The target was a MarR family transcriptional regulator from Spirochaetota.

Target sequence: MDTAPLLLENQICFRVYSLEKSIMAAYKPILRALGLTYPQYLVMLVLWEKGESTIGGLCESLGLDTGTVSPLVKRMEKSGLVERHRQPADERTVVVVLTEKGSRLRQEAVQVPHMIGNCLFGSAGGFDLVSYNRLRTALDEALQALQAHAGLDLET

Starting minibinder sequence: QGFVAIQVSPDTTAYVSPNGVLIFIQMKNGQPVSAIKIEAKREGDYLVVKEKVEHEGYLIEVDMKVPADADFSDEENLKNIDIKVTRLQ

This is the structural model for those sequences.
């Protein structure tokens, strides 16, 4: 009987799980120094790029549902990072905008991708761009394949 | 970009942003294990830090006085940033 399929070393999903845990462990002290959790950091990334977004837009950008994003944004508002505004024409639509505090934090946060990137791909010889691009491409392809299968399941 | 990274000891790197925020990252076995933020105060036309902070087994001493519009890509402005990190055990 071949048990190789059950060996832990052969589990691609365990590699993804382990990588996520390691990356989050690296983010934790850095983001804590900025007063952010990782989900809050993702929301801030969207807002720093776009200036503002609806709750629905955040859900779409981050692949999260409203039940996750709305409470997260409410906590961020209490921290003074964002403000929530209901649209006059459609009270169901909530727009999230940066405060001055949230906007200024961007200047500090530009360092985070460099810190994390150097942790994962840095060496004495500099940033390992080849390894970075290989991993990025593999992850993108896997995510796209999973998205395609979910769509096909709906039609079959 | 506008920030600069300074290796201040074998396991500690200081990241300095244009608005005078310093973030110290402490590495162990290639992984960040600790970080602390120190913010400059504006005193007239200068950004000033004079702090002595113990954090996660390290003593971090910062003495900085730079023009409020300093360009940290300019190495001459880096000479006005004095950082000393001492491992406490």
């Amino acid at each position: 009987m071949d048990t190789a399929p059950l060996l832990l070393e052969n589990q691609i999903c365990f590699r993804v799980y382990s990588l996520e845990k390691s990356i989050m462990a690296a983010y934790k002290p850095i983001l804590r120094a900025l007063g952010l959790t990782y989900p809050q950091y993702l929301v801030m990334l969207v807002l720093w790029e776009k200036g503002e977004s609806t709750i629905g837009g955040l859900c779409e950008s981050l692949g999260l549902d409203t039940g996750t994003v709305s409470p997260l944004v409410k906590r961020m508002e209490k921290s003074g990072l964002v403000e929530r505004h209901r649209q006059p024409a459609d009270e169901r639509t909530v727009v999230v905008v940066l405060t001055e505090k949230g906007s200024r934090l961007r200047q500090e946060a530009v360092q985070v991708p460099h810190m994390i990137g150097n942790c994962l791909f840095g060496s004495a010889g500099g940033f390992d761009l080849v390894s970075y691009n290989r991993l990025r491409t593999a992850l993108d392809e896997a995510l796209q394949a999973l998205q395609a299968h979910a769509g096909l399941d709906l039609e079959t | 970009q506008g920030f600069v990274a300074i290796q201040v000891s074998p396991d500690t790197t200081a990241y300095v942003s244009p608005n005078g925020v310093l973030i110290f990252i402490q590495m162990k076995n290639g992984q960040p294990v600790s970080a602390i933020k120190i913010e400059a105060k504006r005193e007239g036309d200068y950004l000033v830090v004079k702090e002595k902070v113990e954090h996660e087994g390290y003593l971090i001493e910062v003495d900085m006085k730079v023009p409020a519009d300093a360009d940290f890509s300019d190495e001459e402005n880096l000479k006005n940033i004095d950082i000393k990190v001492t491992r406490l055990q």

All structures and binding effects described here are computed predictions, not experimental findings.

The first variant was S17Q/I23L. Binder S17 lay at the edge of target Q107 and Q111, while I23 rested on target M115. In silico, it matched the starting design, which remained the reference. Q17 hydrogen-bonded to the backbone of Q107 and E108, and both new side chains met Q111, without evident benefit.

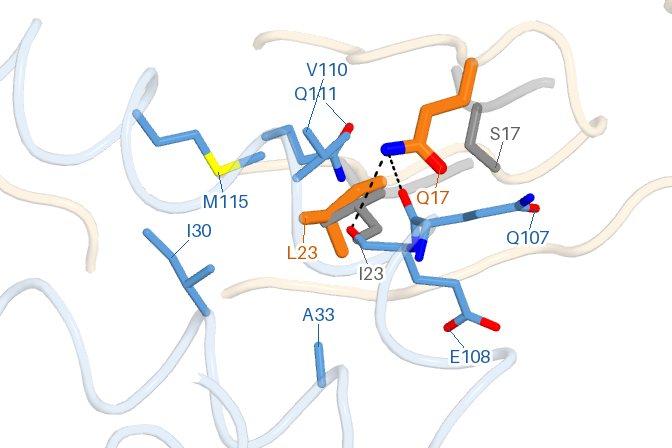
S17Q/I23L near target Q107, E108, Q111 and M115, with old side chains gray, new ones orange and target residues blue. These views use one predicted model apiece and draw its polar contacts as dashes; the text follows the consensus of the predictions, so the two can differ.

G30F/I36Y changed a loop glycine that grazed target C119 and a strand residue that grazed target A33. The variant underperformed the reference in silico and was dropped. It had no reliable pose to interpret, though the loop may have needed glycine's backbone freedom.

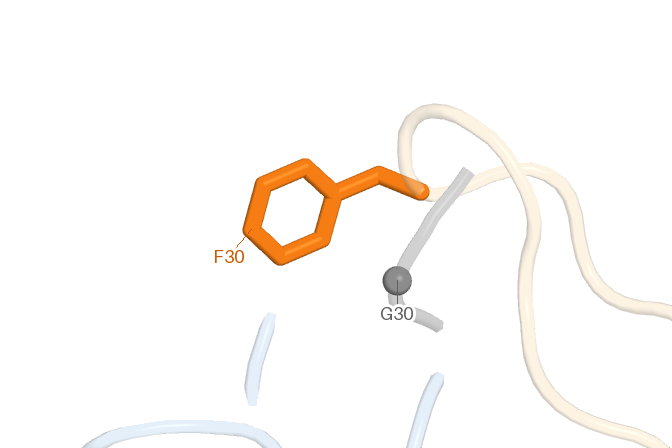
G30F laid onto the reference pose, with no target residue near enough to draw.

In V33W/S34E, both original residues had only brushed target P29. Computed performance was about level, so the reference stood. W33 lay against target A26 and C119, and E34 formed a salt bridge with target R32. The binder also shifted, gaining hydrogen bonds to target N118 but losing the contacts of F3 with target H114, V21 with target E108 and I23 with target M115. These gains and losses may have cancelled.

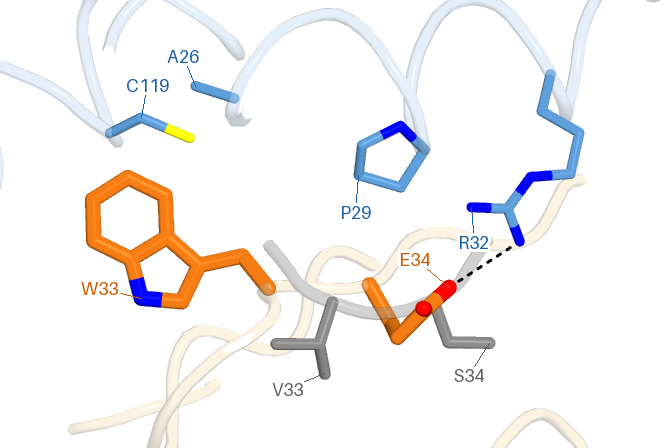
V33W/S34E with target A26, P29, R32 and C119.

F3L/V21K replaced a loop phenylalanine lying across target V110, Q111 and H114, and a strand valine resting on target E108. The pair underperformed in silico and was discarded. Although lysine could in principle pair with E108, no dependable pose emerged, leaving the cause unclear.

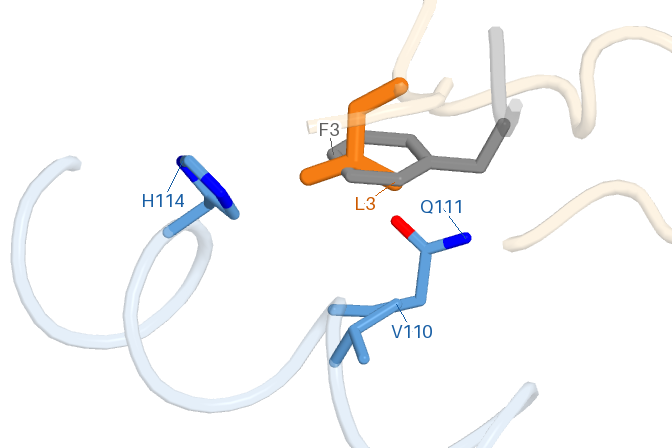
F3L with target V110, Q111 and H114.

S34T/E56F involved two peripheral residues, S34 just reaching target P29 and E56 just reaching target R32. It made no appreciable difference in silico and was not kept. T34 stayed marginal, F56 found no lasting partner, and binder A35 came away from P29. The added nonpolar bulk apparently had little to bury against.

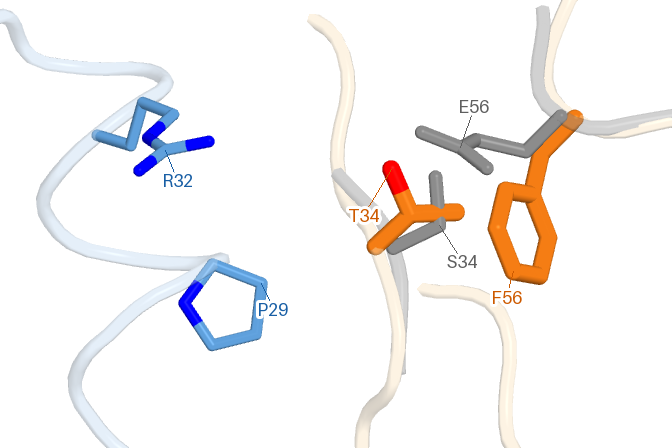
S34T/E56F with target P29 and R32.

F3Q/I23L again removed the ring on target V110, Q111 and H114, along with the isoleucine on target M115. This combination outperformed the reference in silico and replaced it. Q3 hydrogen-bonded to the backbone of target E108, L23 settled against target L34, and binder N19 gained hydrogen bonds to target Q107 and E108. Glutamine's amide plausibly suited this polar stretch of helix. I23L had brought no gain alongside S17Q, which pointed toward F3Q, but neither edit was tested alone.

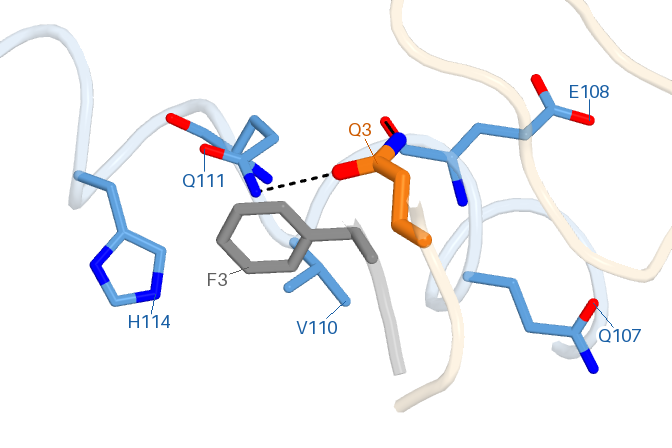
F3Q with target Q107, E108, V110, Q111 and H114.

I25T/I36Y altered I25, which sat on target I30 and M115, and I36, at the fringe of target A33. The variant neither outperformed nor underperformed in silico, and the reference was retained. T25 kept only the M115 contact, and Y36 remained peripheral. A smaller branched residue thus seemed acceptable at position 25. Tyrosine being tolerated here also cast suspicion on G30F in the earlier pair.

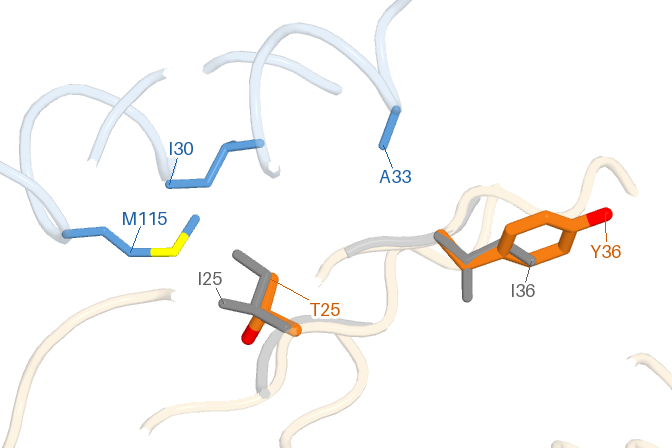
I25T/I36Y with target I30, A33 and M115.

A35S/V49A changed an alanine set against target P29 and a valine with no consistent target contact. Underperformance in silico ruled it out. S35 still met P29 and added a hydrogen bond to its backbone, but binder L23 lost target L34. The hydroxyl may not have repaid the cost of shedding water, or shrinking V49 may have loosened the binder's own fold.

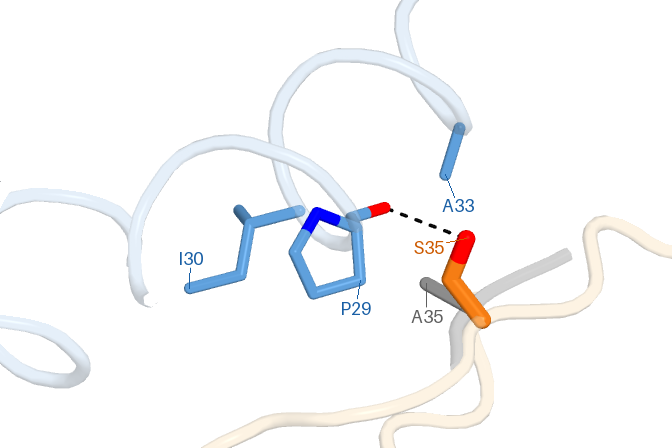
A35S with target P29, I30 and A33.

I25V/I36V shortened both the isoleucine on target I30 and M115 and the one skirting target A33. In silico it outperformed the reference, and both valines were carried forward. V25 held on to M115, V36 stayed marginal, and binder L23 slipped off target L34. The contacts did not explain the gain. Valine favors strands and, unlike threonine, is wholly nonpolar, so it may have offered a compact fit beside M115.

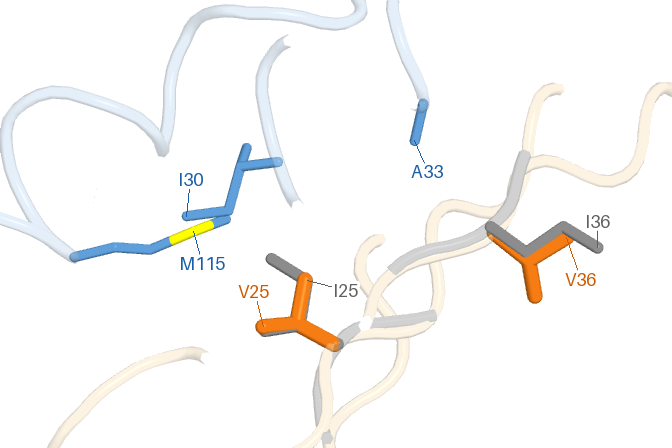
I25V/I36V with target I30, A33 and M115.

V21I/V36Y enlarged the valine resting on target E108 and the valine near target A33. It underperformed in silico, leaving the reference in place. I21 and Y36 touched the same residues as before, but binder Q3 lost its hydrogen bonds to the backbone of target E108 and Q111. Extra bulk, perhaps at position 21, may have nudged that loop out of alignment.

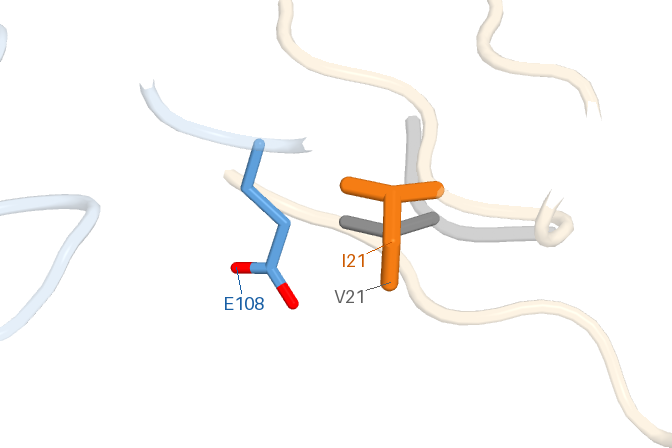
V21I with target E108.

V21A/P32K trimmed the valine on target E108 and replaced a proline nestled among target A26, I30 and C119. The variant underperformed by a wide margin in silico and was rejected. No trustworthy pose was obtained. A flexible, charged lysine would be a poor match for the proline's nonpolar patch, although losing V21 could also have contributed.

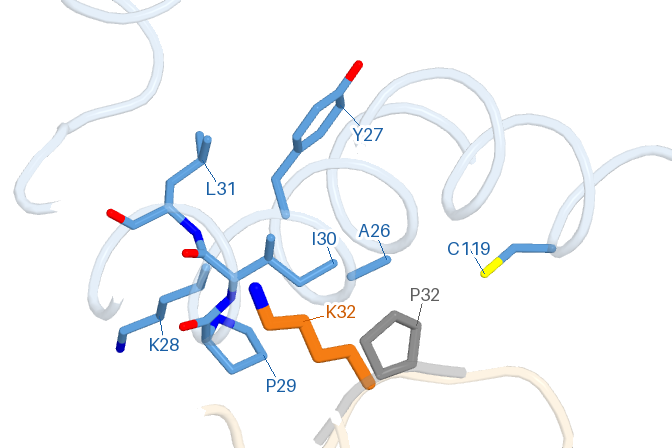
P32K laid onto the reference pose, with target A26, P29, I30 and C119.

Before the edits S17N/L23M, S17 hydrogen-bonded to the backbone of target Q107, and L23 loosely bordered target I30, A33, L34, E108 and M115. The result underperformed in silico and was set aside. M23 reached L34, but N17 lost the hydrogen bond, and binder Q3 lost its bonds to the backbone of target E108 and Q111. Serine and glutamine had both managed backbone bonds from position 17, so asparagine's geometry may have been less suitable.

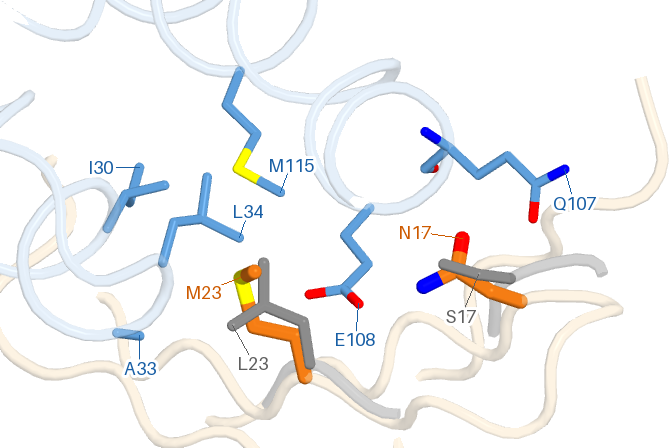
S17N/L23M with target L34, Q107, E108 and M115.

Q31M/L47F exchanged a glutamine lying on target A26 and a leucine that made no regular contact with the target. The variant outperformed in silico and became the reference. M31 covered both A26 and target C119, while F47 stayed off the interface. Methionine probably suited this nonpolar surface better than an amide did, though an effect of F47 within the binder could not be excluded.

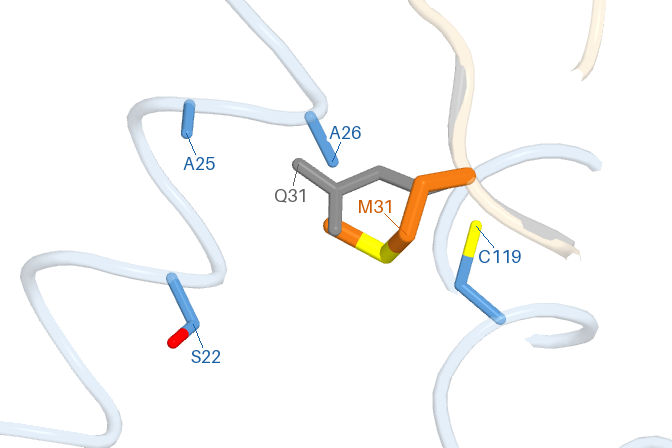
Q31M with target S22, A25, A26 and C119.

V33M/K37L replaced a valine skimming target P29 and the lysine that formed a salt bridge with target E108. In silico, the pair heavily underperformed and was not adopted. M33 remained marginal, and L37 leaned on target A33 and L34. Binder Q3 gained a hydrogen bond to the target Q111 side chain but lost those involving the backbone at E108 and Q111. Since position 33 had earlier accepted tryptophan, the missing salt bridge was the likelier cause.

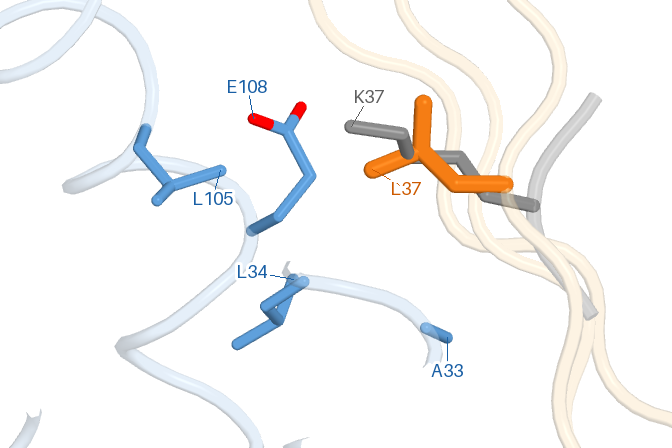
K37L with target A33, L34, L105 and E108.

S34G/A35I changed neighbors facing target P29, which S34 only grazed and A35 contacted directly. This variant underperformed severely in silico and was discarded. With no credible pose, the reason was uncertain. Isoleucine may have been too large beside P29, or glycine may have destabilized the strand.

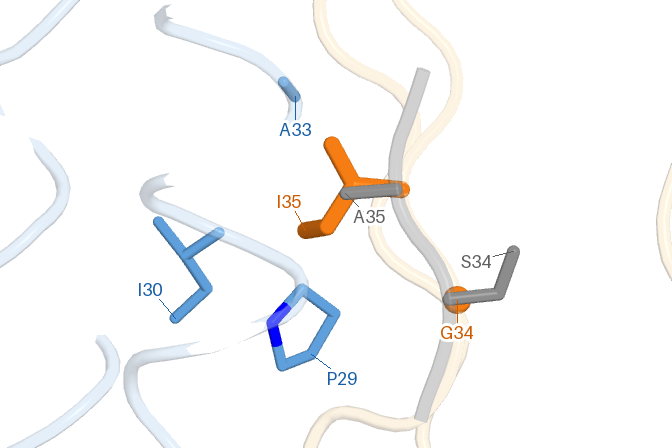
S34G/A35I with target P29, I30 and A33.

The best design overall carried F3Q/I23L/I25V/Q31M/I36V/L47F. It far outperformed the starting design in silico, and its interface was predicted with confidence.

Final sequence: QGQVAIQVSPDTTAYVSPNGVLLFVQMKNGMPVSAVKIEAKREGDYFVVKEKVEHEGYLIEVDMKVPADADFSDEENLKNIDIKVTRLQ

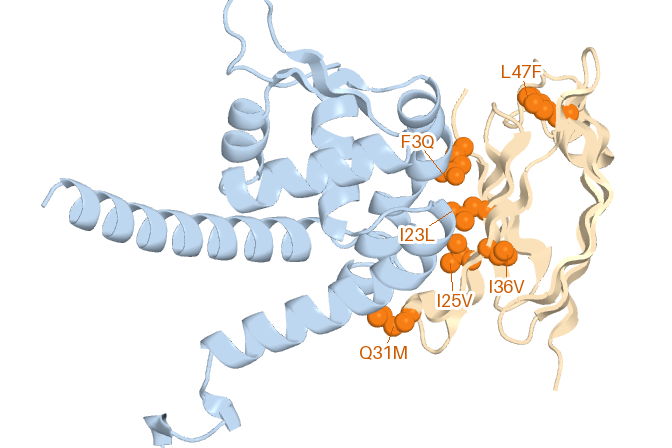
The final complex, with the target pale blue, the binder pale orange and side chains that differ from the start as orange spheres.

The predictions favored a binder that served two kinds of helical surface. At the polar stretch from target Q107 to Q111, they favored hydrogen-bonding residues at binder Q3, S17 and N19, largely directed at the target backbone. Target E108 was central, also receiving a compact valine at binder position 21 and a salt bridge from K37. The nonpolar surface was best met by modestly sized nonpolar side chains: binder V25 on target I30 and M115, M31 and P32 around target A26 and C119, and A35 on target P29. The ring of binder Y15 spanned the two regions at target Q111 and M115.

Because edits came in pairs, individual preferences remained inferences. The predictions argued against removing the charge at binder position 37, adding charge at 32, adding bulk at 30 or 35, replacing V21, or disturbing the hydrogen bonds of Q3. Extra contacts from the peripheral binder positions 33 and 34 brought no computed advantage.